Interviewer: What surface of the target does this binder cover?

Designer: A patch of carbonic anhydrase where loops run alongside helices, mixing charged, polar and nonpolar side chains. The binder is a nanobody, and its structures and binding effects all come from computation, with nothing measured.

Interviewer: The target's sequence is: MKKEFLTAINCMDGRVQEPVIQWLQEEYRKEYVDMITEPGPNLILAEGQPKSNVESIKSRVEISVNKHGSDLVAVVGHYDCAGNPAGKEKQLEDIKSAVDKVKDWDLDAEVIGLWVDKEWKVERVEL

The nanobody starts as: QVQLVESGGGLVQAGGSLRLSCAASGIEFPAQWMAWYRQDPGKQRALVARILAEGFRIYDDSVKGRFTISRDNAKNTVHLQMNSLKPEDTAVYYCNAGSGKQDAEYWGQGTQVTVSS

Computed backbone of the complex, before any changes:
Amino acid sequence: MKKEFLTAINCMDGRVQEPVIQWLQEEYRKEYVDMITEPGPNLILAEGQPKSNVESIKSRVEISVNKHGSDLVAVVGHYDCAGNPAGKEKQLEDIKSAVDKVKDWDLDAEVIGLWVDKEWKVERVEL
Amino acid sequence: QVQLVESGGGLVQAGGSLRLSCAASGIEFPAQWMAWYRQDPGKQRALVARILAEGFRIYDDSVKGRFTISRDNAKNTVHLQMNSLKPEDTAVYYCNAGSGKQDAEYWGQGTQVTVSS
């Protein structure tokens, strides 16, 4: 079976689904993006709370990596996020902390951070 | 000038209840979110509960089923009903509110909750 999957830990906000999918497909030239959503997942992972949400995210990421063969996990923050109600600088800190936490999950995958700006354009976060 | 004012803290016996309240003044719009955080000595503030303008609620696992967050958008107030209190609920509780669209976030001064055994 071909490795056609990527993984995004993204906000549930409908405005950022297509931008993140398209950016990942174009950047990595793969067909499918498993979308694992929470309200403000960068904050959830950065704070480690609620612990049940963190474990649910982890479980779904493990399915994406281990069952679908995804080799990349993106952690996404975005402009005007109700689940992470901070400005860009704080959200970038949360993305960086969340990426570090995801790397601790011992996945056979690259882990990156993405930011979706106020024009709904995606940029890679420098870690 | 925006101010968040907490009230309702105090001393209570284990198993008891408290209701925390927070009033936001100086905000022209309903806050996009309102939340309660707690702080233990020497630690970062930790989320207890958050409520969005449309009513979606997020709880820390340790308080789920015991605490209820609610808000009144017309008054920009948030409440935390704390039932079945335990000694480990002892902390300073902070009100938090704001809007990411306006790059605005506000914190209250905190209110002490002490639960005796």
């Amino acid at each position: 079976m071909k490795k056609e999957f990527l993984t995004a830990i993204n906000c549930m906000d409908g405005r950022v689904q297509e931008p993140v999918i398209q950016w990942l497909q174009e950047e990595y030239r793969k067909e499918y993006v498993d979308m694992i959503t929470e309200p403000g997942p960068n904050l959830i992972l950065a704070e480690g709370q609620p612990k049940s949400n963190v474990e649910s995210i982890k479980s779904r990421v493990e399915i994406s990596v281990n069952k679908h063969g995804s080799d990349l996990v993106a952690v996404v923050g975005h402009y005007d996020c109700a689940g992470n109600p901070a400005g860009k600088e704080k959200q970038l800190e949360d993305i960086k902390s969340a990426v570090d936490k995801v790397k601790d999950w011992d996945l056979d995958a690259e882990v990156i951070g993405l930011w979706v700006d106020k024009e709904w354009k995606v940029e890679r976060v420098e870690l | 000038q925006v101010q968040l004012v907490e009230s309702g803290g105090g001393l209570v016996q284990a198993g008891g209840s408290l209701r925390l309240s927070c009033a936001a003044s100086g905000i022209e719009f309903p806050a996009q979110w309102m939340a309660w955080y707690r702080q233990d000595p020497g630690k970062q503030r930790a989320l207890v509960a958050r409520i969005l303008a449309e009513g979606f609620r997020i709880y820390d696992d340790s308080v789920k089923g015991r605490f209820t967050i609610s808000r009144d958008n017309a008054k920009n107030t948030v409440h935390l009903q704390m039932n079945s209190l335990k000694p480990e609920d002892t902390a300073v509780y902070y009100c938090n509110a704001g809007s990411g669209k306006q790059d605005a976030e506000y914190w209250g001064q905190g209110t002490q909750v002490t639960v005796s055994s």

How do we follow the mutations?

Designer: Numbering is sequential along each chain, with no antibody scheme. Each mutation is made in the nanobody and compared with the parent, the best design so far. The starting design has no reliable pose, so its contacts are unknown.

Interviewer: Would Phe56Lys, in the binding loop CDR2, be a predicted gain or loss?

Designer: A loss. An aromatic ring gives way to a flexible, charged chain, but with neither version confidently placed, the cause is unclear.

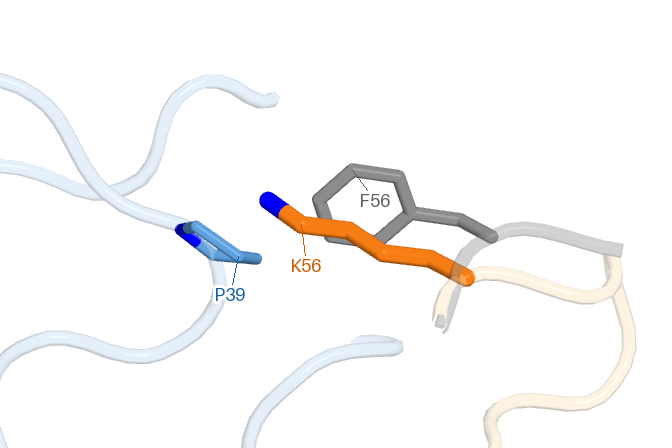
Phe56Lys near the target's Pro39, with the old side chain gray, the new one orange and target residues blue. Only one of the repeated predictions is pictured each time, with dashes for its possible hydrogen bonds; the description keeps to bonds found in a majority of the models.

Interviewer: Pro30, in CDR1, has no known partner either. How does Pro30Arg affect computed binding strength?

Designer: It is essentially unaffected, and the pose stays uncertain.

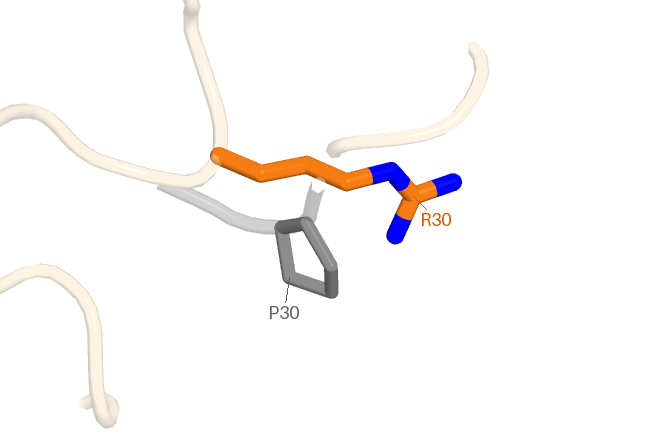
Pro30Arg, with no target residue close enough to draw.

Interviewer: Is Tyr59Trp, in CDR2, predicted to be harmful or helpful?

Designer: Harmful. The larger ring may fit poorly, but there is no dependable pose to confirm that.

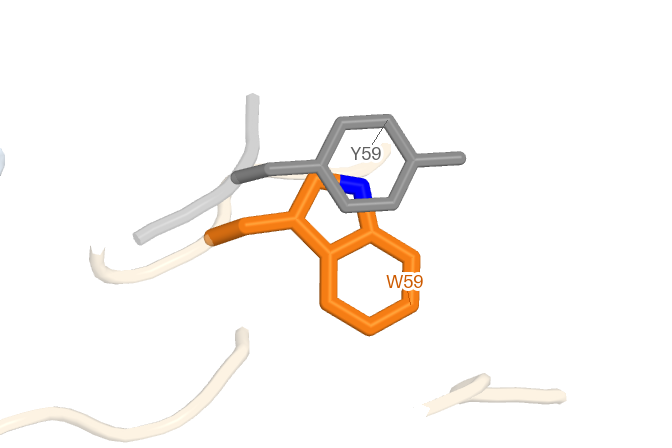
Tyr59Trp, with no target residue within drawing range.

Interviewer: Would Ile58Leu, next door, be an expected gain or loss?

Designer: Neither one. The branch in the side chain moves, and the binder's placement remains unresolved.

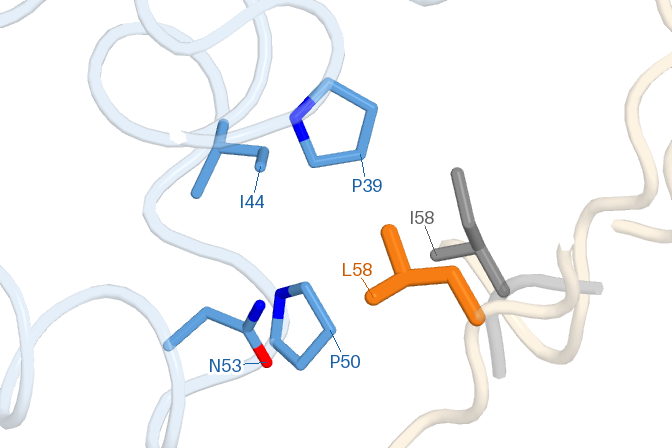
Ile58Leu with the target's Pro39, Ile44, Pro50 and Asn53.

Interviewer: What does Ala31Leu, at another CDR1 position without known contacts, do to predicted binding strength?

Designer: It increases greatly, and this mutant becomes the parent. A confident pose appears, yet Leu31 makes no consistent contact with the target. It may help shape its loop, though the contacts don't explain the gain.

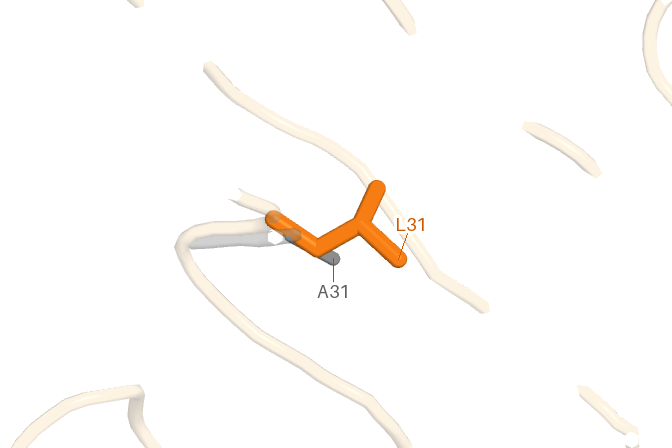
Ala31Leu, with the old binder laid onto the new pose and no target residue close enough to draw.

Interviewer: Gln102, in CDR3, has no stable contact with the target. Does Gln102Ser harm or help the modelled complex?

Designer: It harms it badly, and the pose becomes unreliable. Glutamine might support the loop's conformation, but no lost contact accounts for this.

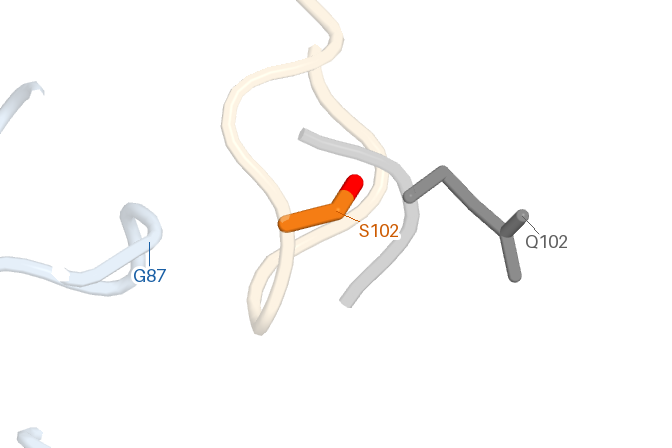
Gln102Ser near the target's Gly87.

Interviewer: Gly98, also in CDR3, lacks a steady partner too. Is Gly98Leu a predicted gain or loss?

Designer: A gain, and it is carried forward. Leu98 rests against the target's Pro85 and Ala86, probably covering nonpolar surface that glycine cannot reach. The binder's Trp33 also meets the target's Leu43, and its Asp103 packs against and hydrogen-bonds to the target's Gly87. A backbone hydrogen bond between the binder's Gly100 and Pro85 is lost.

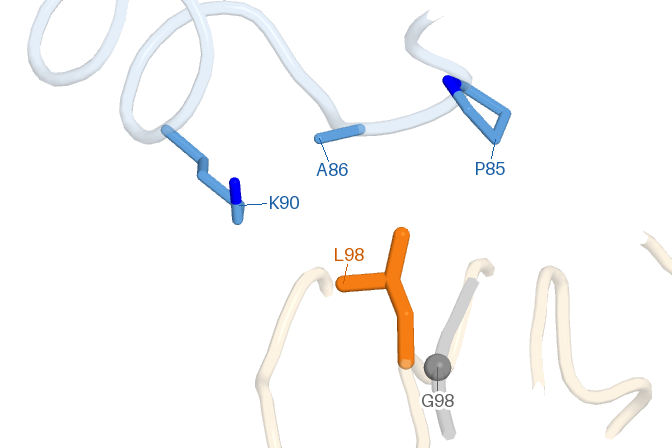
Gly98Leu with the target's Pro85, Ala86 and Lys90.

Interviewer: Arg50, in CDR2, forms a salt bridge with the target's Glu47. What is the impact of Arg50His on computed binding strength?

Designer: It decreases sharply, and no confident pose remains. Histidine is shorter and mostly uncharged, so it probably cannot sustain the bridge.

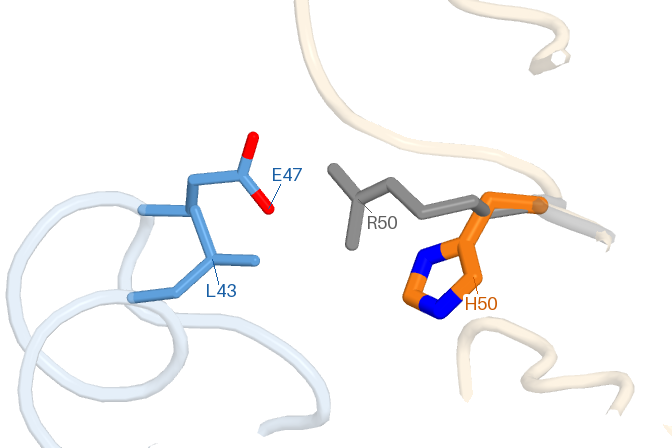
Arg50His, laid onto the parent's pose, with the target's Leu43 and Glu47.

Interviewer: In this parent, Ile58 leans on the target's Pro50. Is Ile58Leu predicted to harm or help here?

Designer: It harms. Leucine still touches Pro50, so the contacts alone don't explain it. Isoleucine's shape may fit better, a difference that perhaps could not show while the pose was uncertain.

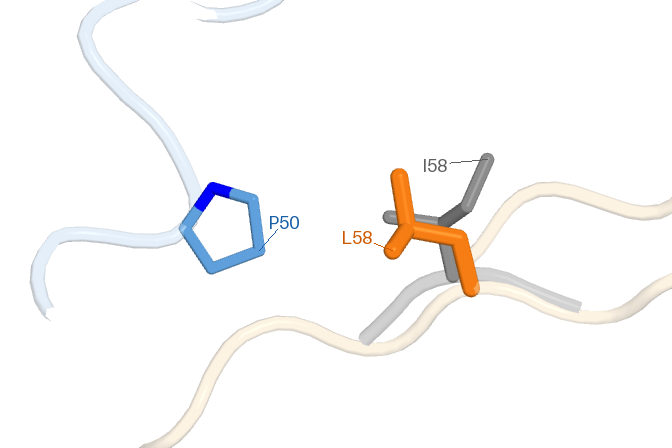
Ile58Leu with the target's Pro50.

Interviewer: Back to Arg50 and its salt bridge to the target's Glu47: would Arg50Lys be an expected gain or loss?

Designer: A large loss, again without a trustworthy pose. Positive charge alone seems insufficient. Arginine's reach and its broad, hydrogen-bonding guanidinium group are probably what both replacements lack.

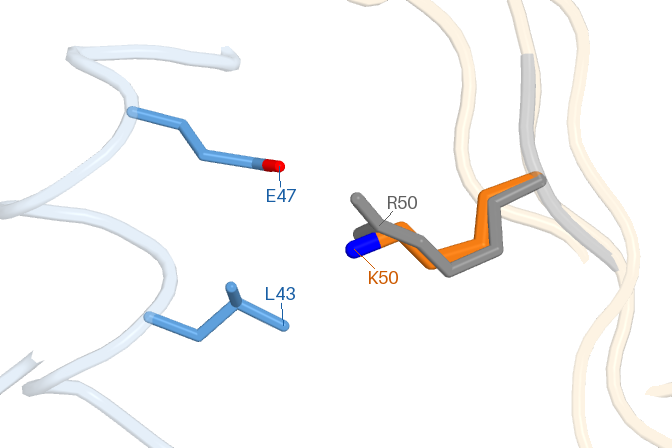
Arg50Lys, laid onto the parent's pose, with the target's Leu43 and Glu47.

Interviewer: Leu52, in CDR2, only grazes the target's Ala82 and Pro85. How does Leu52Ile affect predicted binding strength?

Designer: It increases, making this the parent. Ile52 packs against the target's Gly83 and Pro85, so branching nearer the backbone seems to suit this loop. The binder's Gln32 also gains a hydrogen bond to the Pro85 backbone, and its Phe56 settles against the target's Pro39 and Ala82.

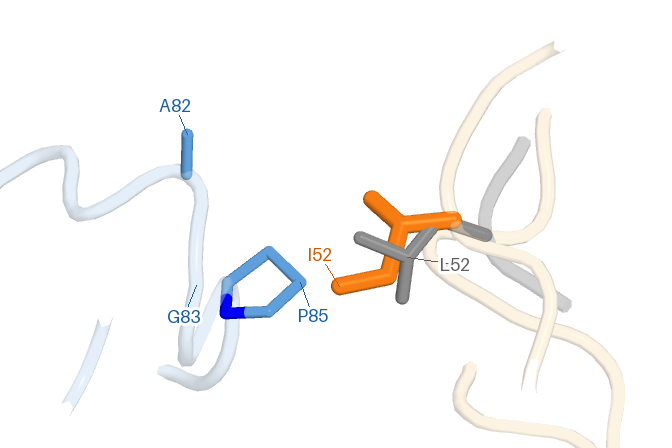
Leu52Ile with the target's Ala82, Gly83 and Pro85.

Interviewer: Glu105, in CDR3, lies against the target's Lys90. Is Glu105Val harmful or helpful in the prediction?

Designer: Neither; roughly neutral, so the parent stays. Valine keeps that packing, although the binder's Phe56 slips off the target's Ala82 and Gly83. The negative charge appears dispensable.

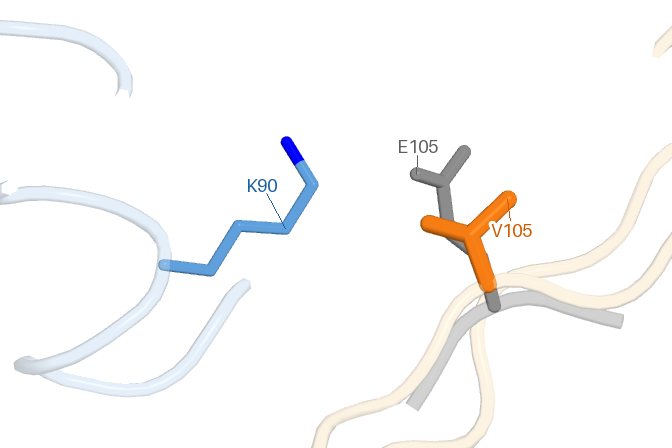
Glu105Val with the target's Lys90.

Interviewer: Asp103, in CDR3, packs against the target's Gly87 and hydrogen-bonds to its backbone, near the like-charged Glu89. Would Asp103Glu be a computed gain or loss?

Designer: A loss. Glu103 holds no lasting contact, probably because the extra carbon misplaces its carboxylate. The binder's Phe56 also loses the target's Ala82, and its Glu105 loses Lys90.

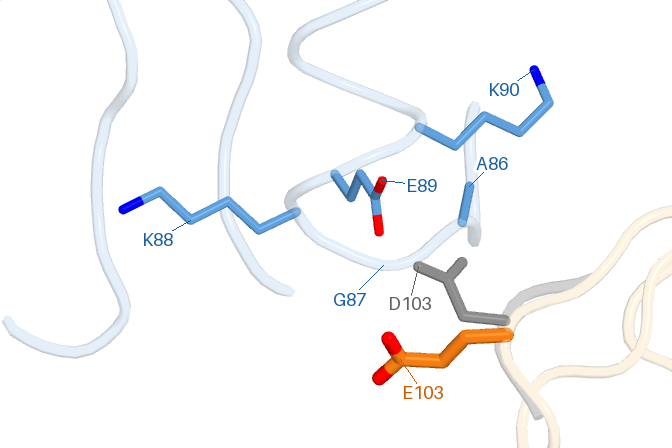
Asp103Glu with the target's loop around Gly87 and Glu89.

Interviewer: Tyr59 just brushes the target's Pro50. What does Tyr59Phe do to expected binding strength?

Designer: Very little. Phenylalanine brushes Pro50 too, suggesting the hydroxyl adds little. The binder's Phe56 again leaves the target's Ala82 and Gly83 without evident cost.

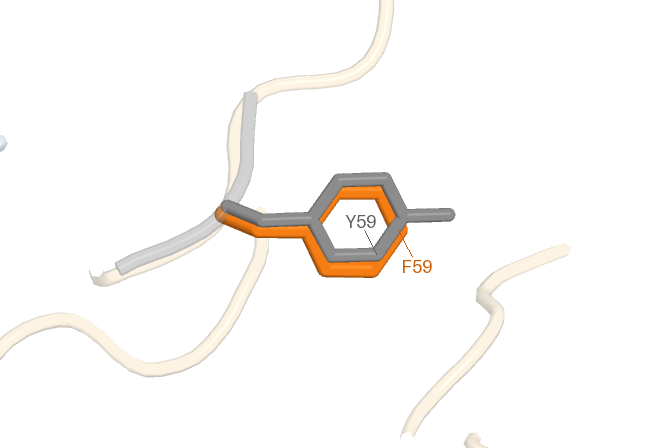
Tyr59Phe, with no target residue near enough to draw.

Interviewer: Ile52 sits against the target's Gly83 and Pro85. Does Ile52Glu harm or help the modelled complex?

Designer: It harms it severely. Glutamate only skims the target's Ala82. The binder's Gln32 loses its hydrogen bond, and its Phe56 loses the target's Pro39 and Ala82. This largely nonpolar spot probably offers a charge nothing to replace the water it sheds.

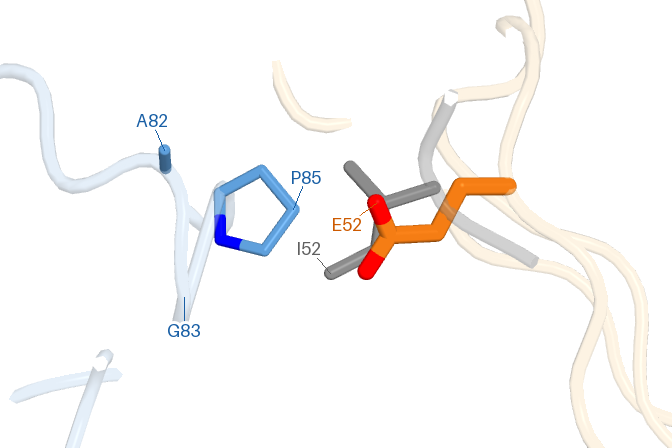
Ile52Glu with the target's Ala82, Gly83 and Pro85.

Interviewer: Returning to Glu105, packed against the target's Lys90, is Glu105Asp a predicted gain or loss?

Designer: A loss. Aspartate hardly reaches Lys90, although the binder's Leu98 now touches that lysine. Since valine is tolerated, packing against the lysine's hydrocarbon chain seems to matter more than charge.

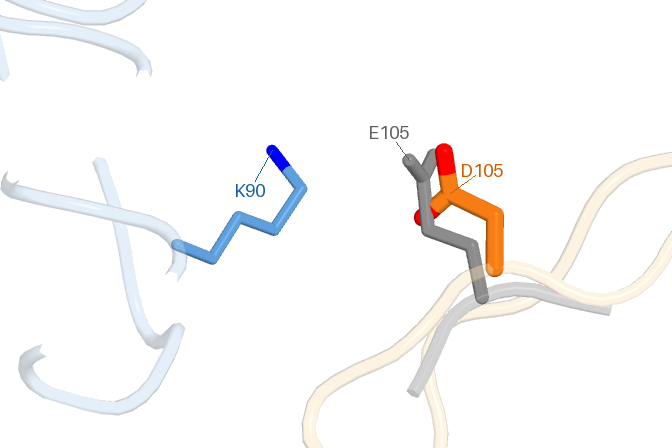
Glu105Asp with the target's Lys90.

Interviewer: Leu98 covers the target's Pro85 and Ala86. What is the impact of Leu98Val on computed binding strength?

Designer: It falls steeply. Valine keeps Ala86 but loses Pro85. The binder's Gln32 loses its hydrogen bond, its Ile52 loses the target's Gly83, and its Phe56 loses Ala82. Leucine's length probably helps seat all three binding loops against this stretch.

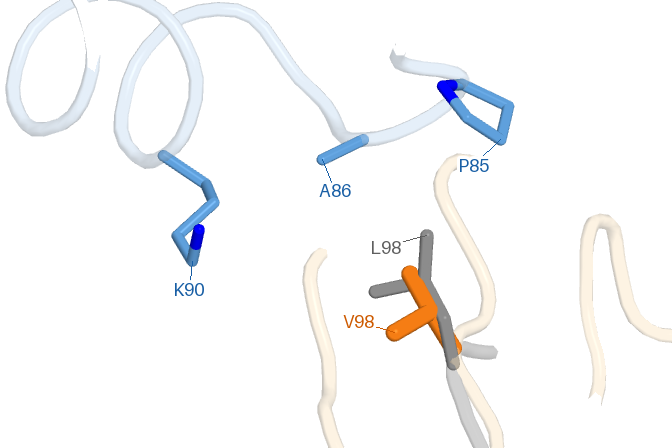
Leu98Val with the target's Pro85, Ala86 and Lys90.

Interviewer: Asp103 bonds to the target's Gly87 but sits near its Glu89. Is Asp103Gly predicted to be harmful or helpful?

Designer: Harmful. Glycine makes only glancing contact with the target's Gly87 and Lys90. The binder's Leu98 picks up Lys90, but its Glu105 loses it, its Phe56 loses Ala82, and its Gln32 loses the bond to Pro85. Aspartate's well-placed hydrogen bond seems to outweigh any repulsion from Glu89.

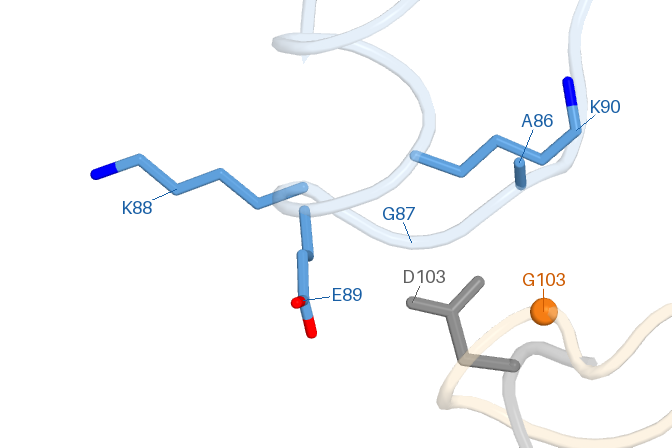
Asp103Gly with the target's loop around Gly87, Glu89 and Lys90.

Interviewer: Which design comes out best overall?

Designer: The one carrying Ala31Leu, Gly98Leu and Leu52Ile, which has a confident modelled interface and is predicted to bind far better than the start.

Its sequence is: QVQLVESGGGLVQAGGSLRLSCAASGIEFPLQWMAWYRQDPGKQRALVARIIAEGFRIYDDSVKGRFTISRDNAKNTVHLQMNSLKPEDTAVYYCNALSGKQDAEYWGQGTQVTVSS

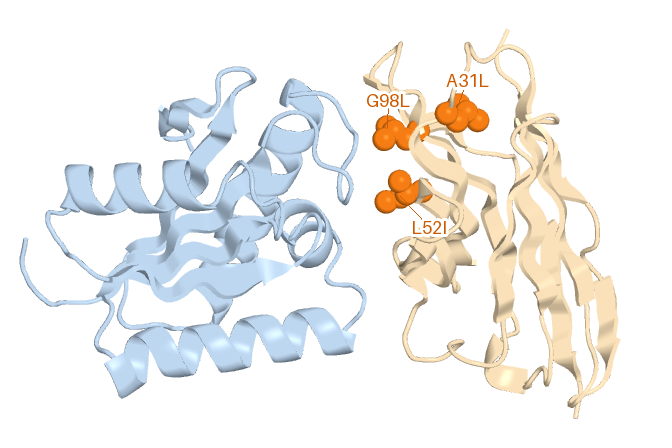
The whole final complex, with the target pale blue, the binder pale orange and the side chains that differ from the start as orange spheres.

Interviewer: So what does this target want from a binder?

Designer: The predictions favor well-fitted nonpolar side chains around its loop from Ala82 to Gly87: leucine at binder position 98 and isoleucine at 52, both meeting the target's Pro85. They also favor Ile58 against the target's Pro50, arginine at 50 for its Glu47, aspartate at 103 for its Gly87 backbone, and glutamate or valine at 105 to pack on its Lys90. The binder's Leu31 and Gln102 matter for reasons the contacts don't reveal.

The binder's Phe56 and Trp33 add aromatic packing, and its Gln32 bonds to the target's Pro85 backbone. In the framework, Tyr37 hydrogen-bonds to the target's Glu47, Leu47 and Asp60 to its Gln49, and Asp61 to its Ser52. Of these binder residues, only Phe56 is probed by a mutation, so the others' importance is inferred from the model.

The predictions disfavor glutamate at 52, lysine at 56, tryptophan at 59 and shorter side chains at 98 or 102. They also warn against assuming that similar residues are interchangeable: lysine for Arg50, leucine for Ile58, glutamate for Asp103 and aspartate for Glu105 all weaken the modelled interface.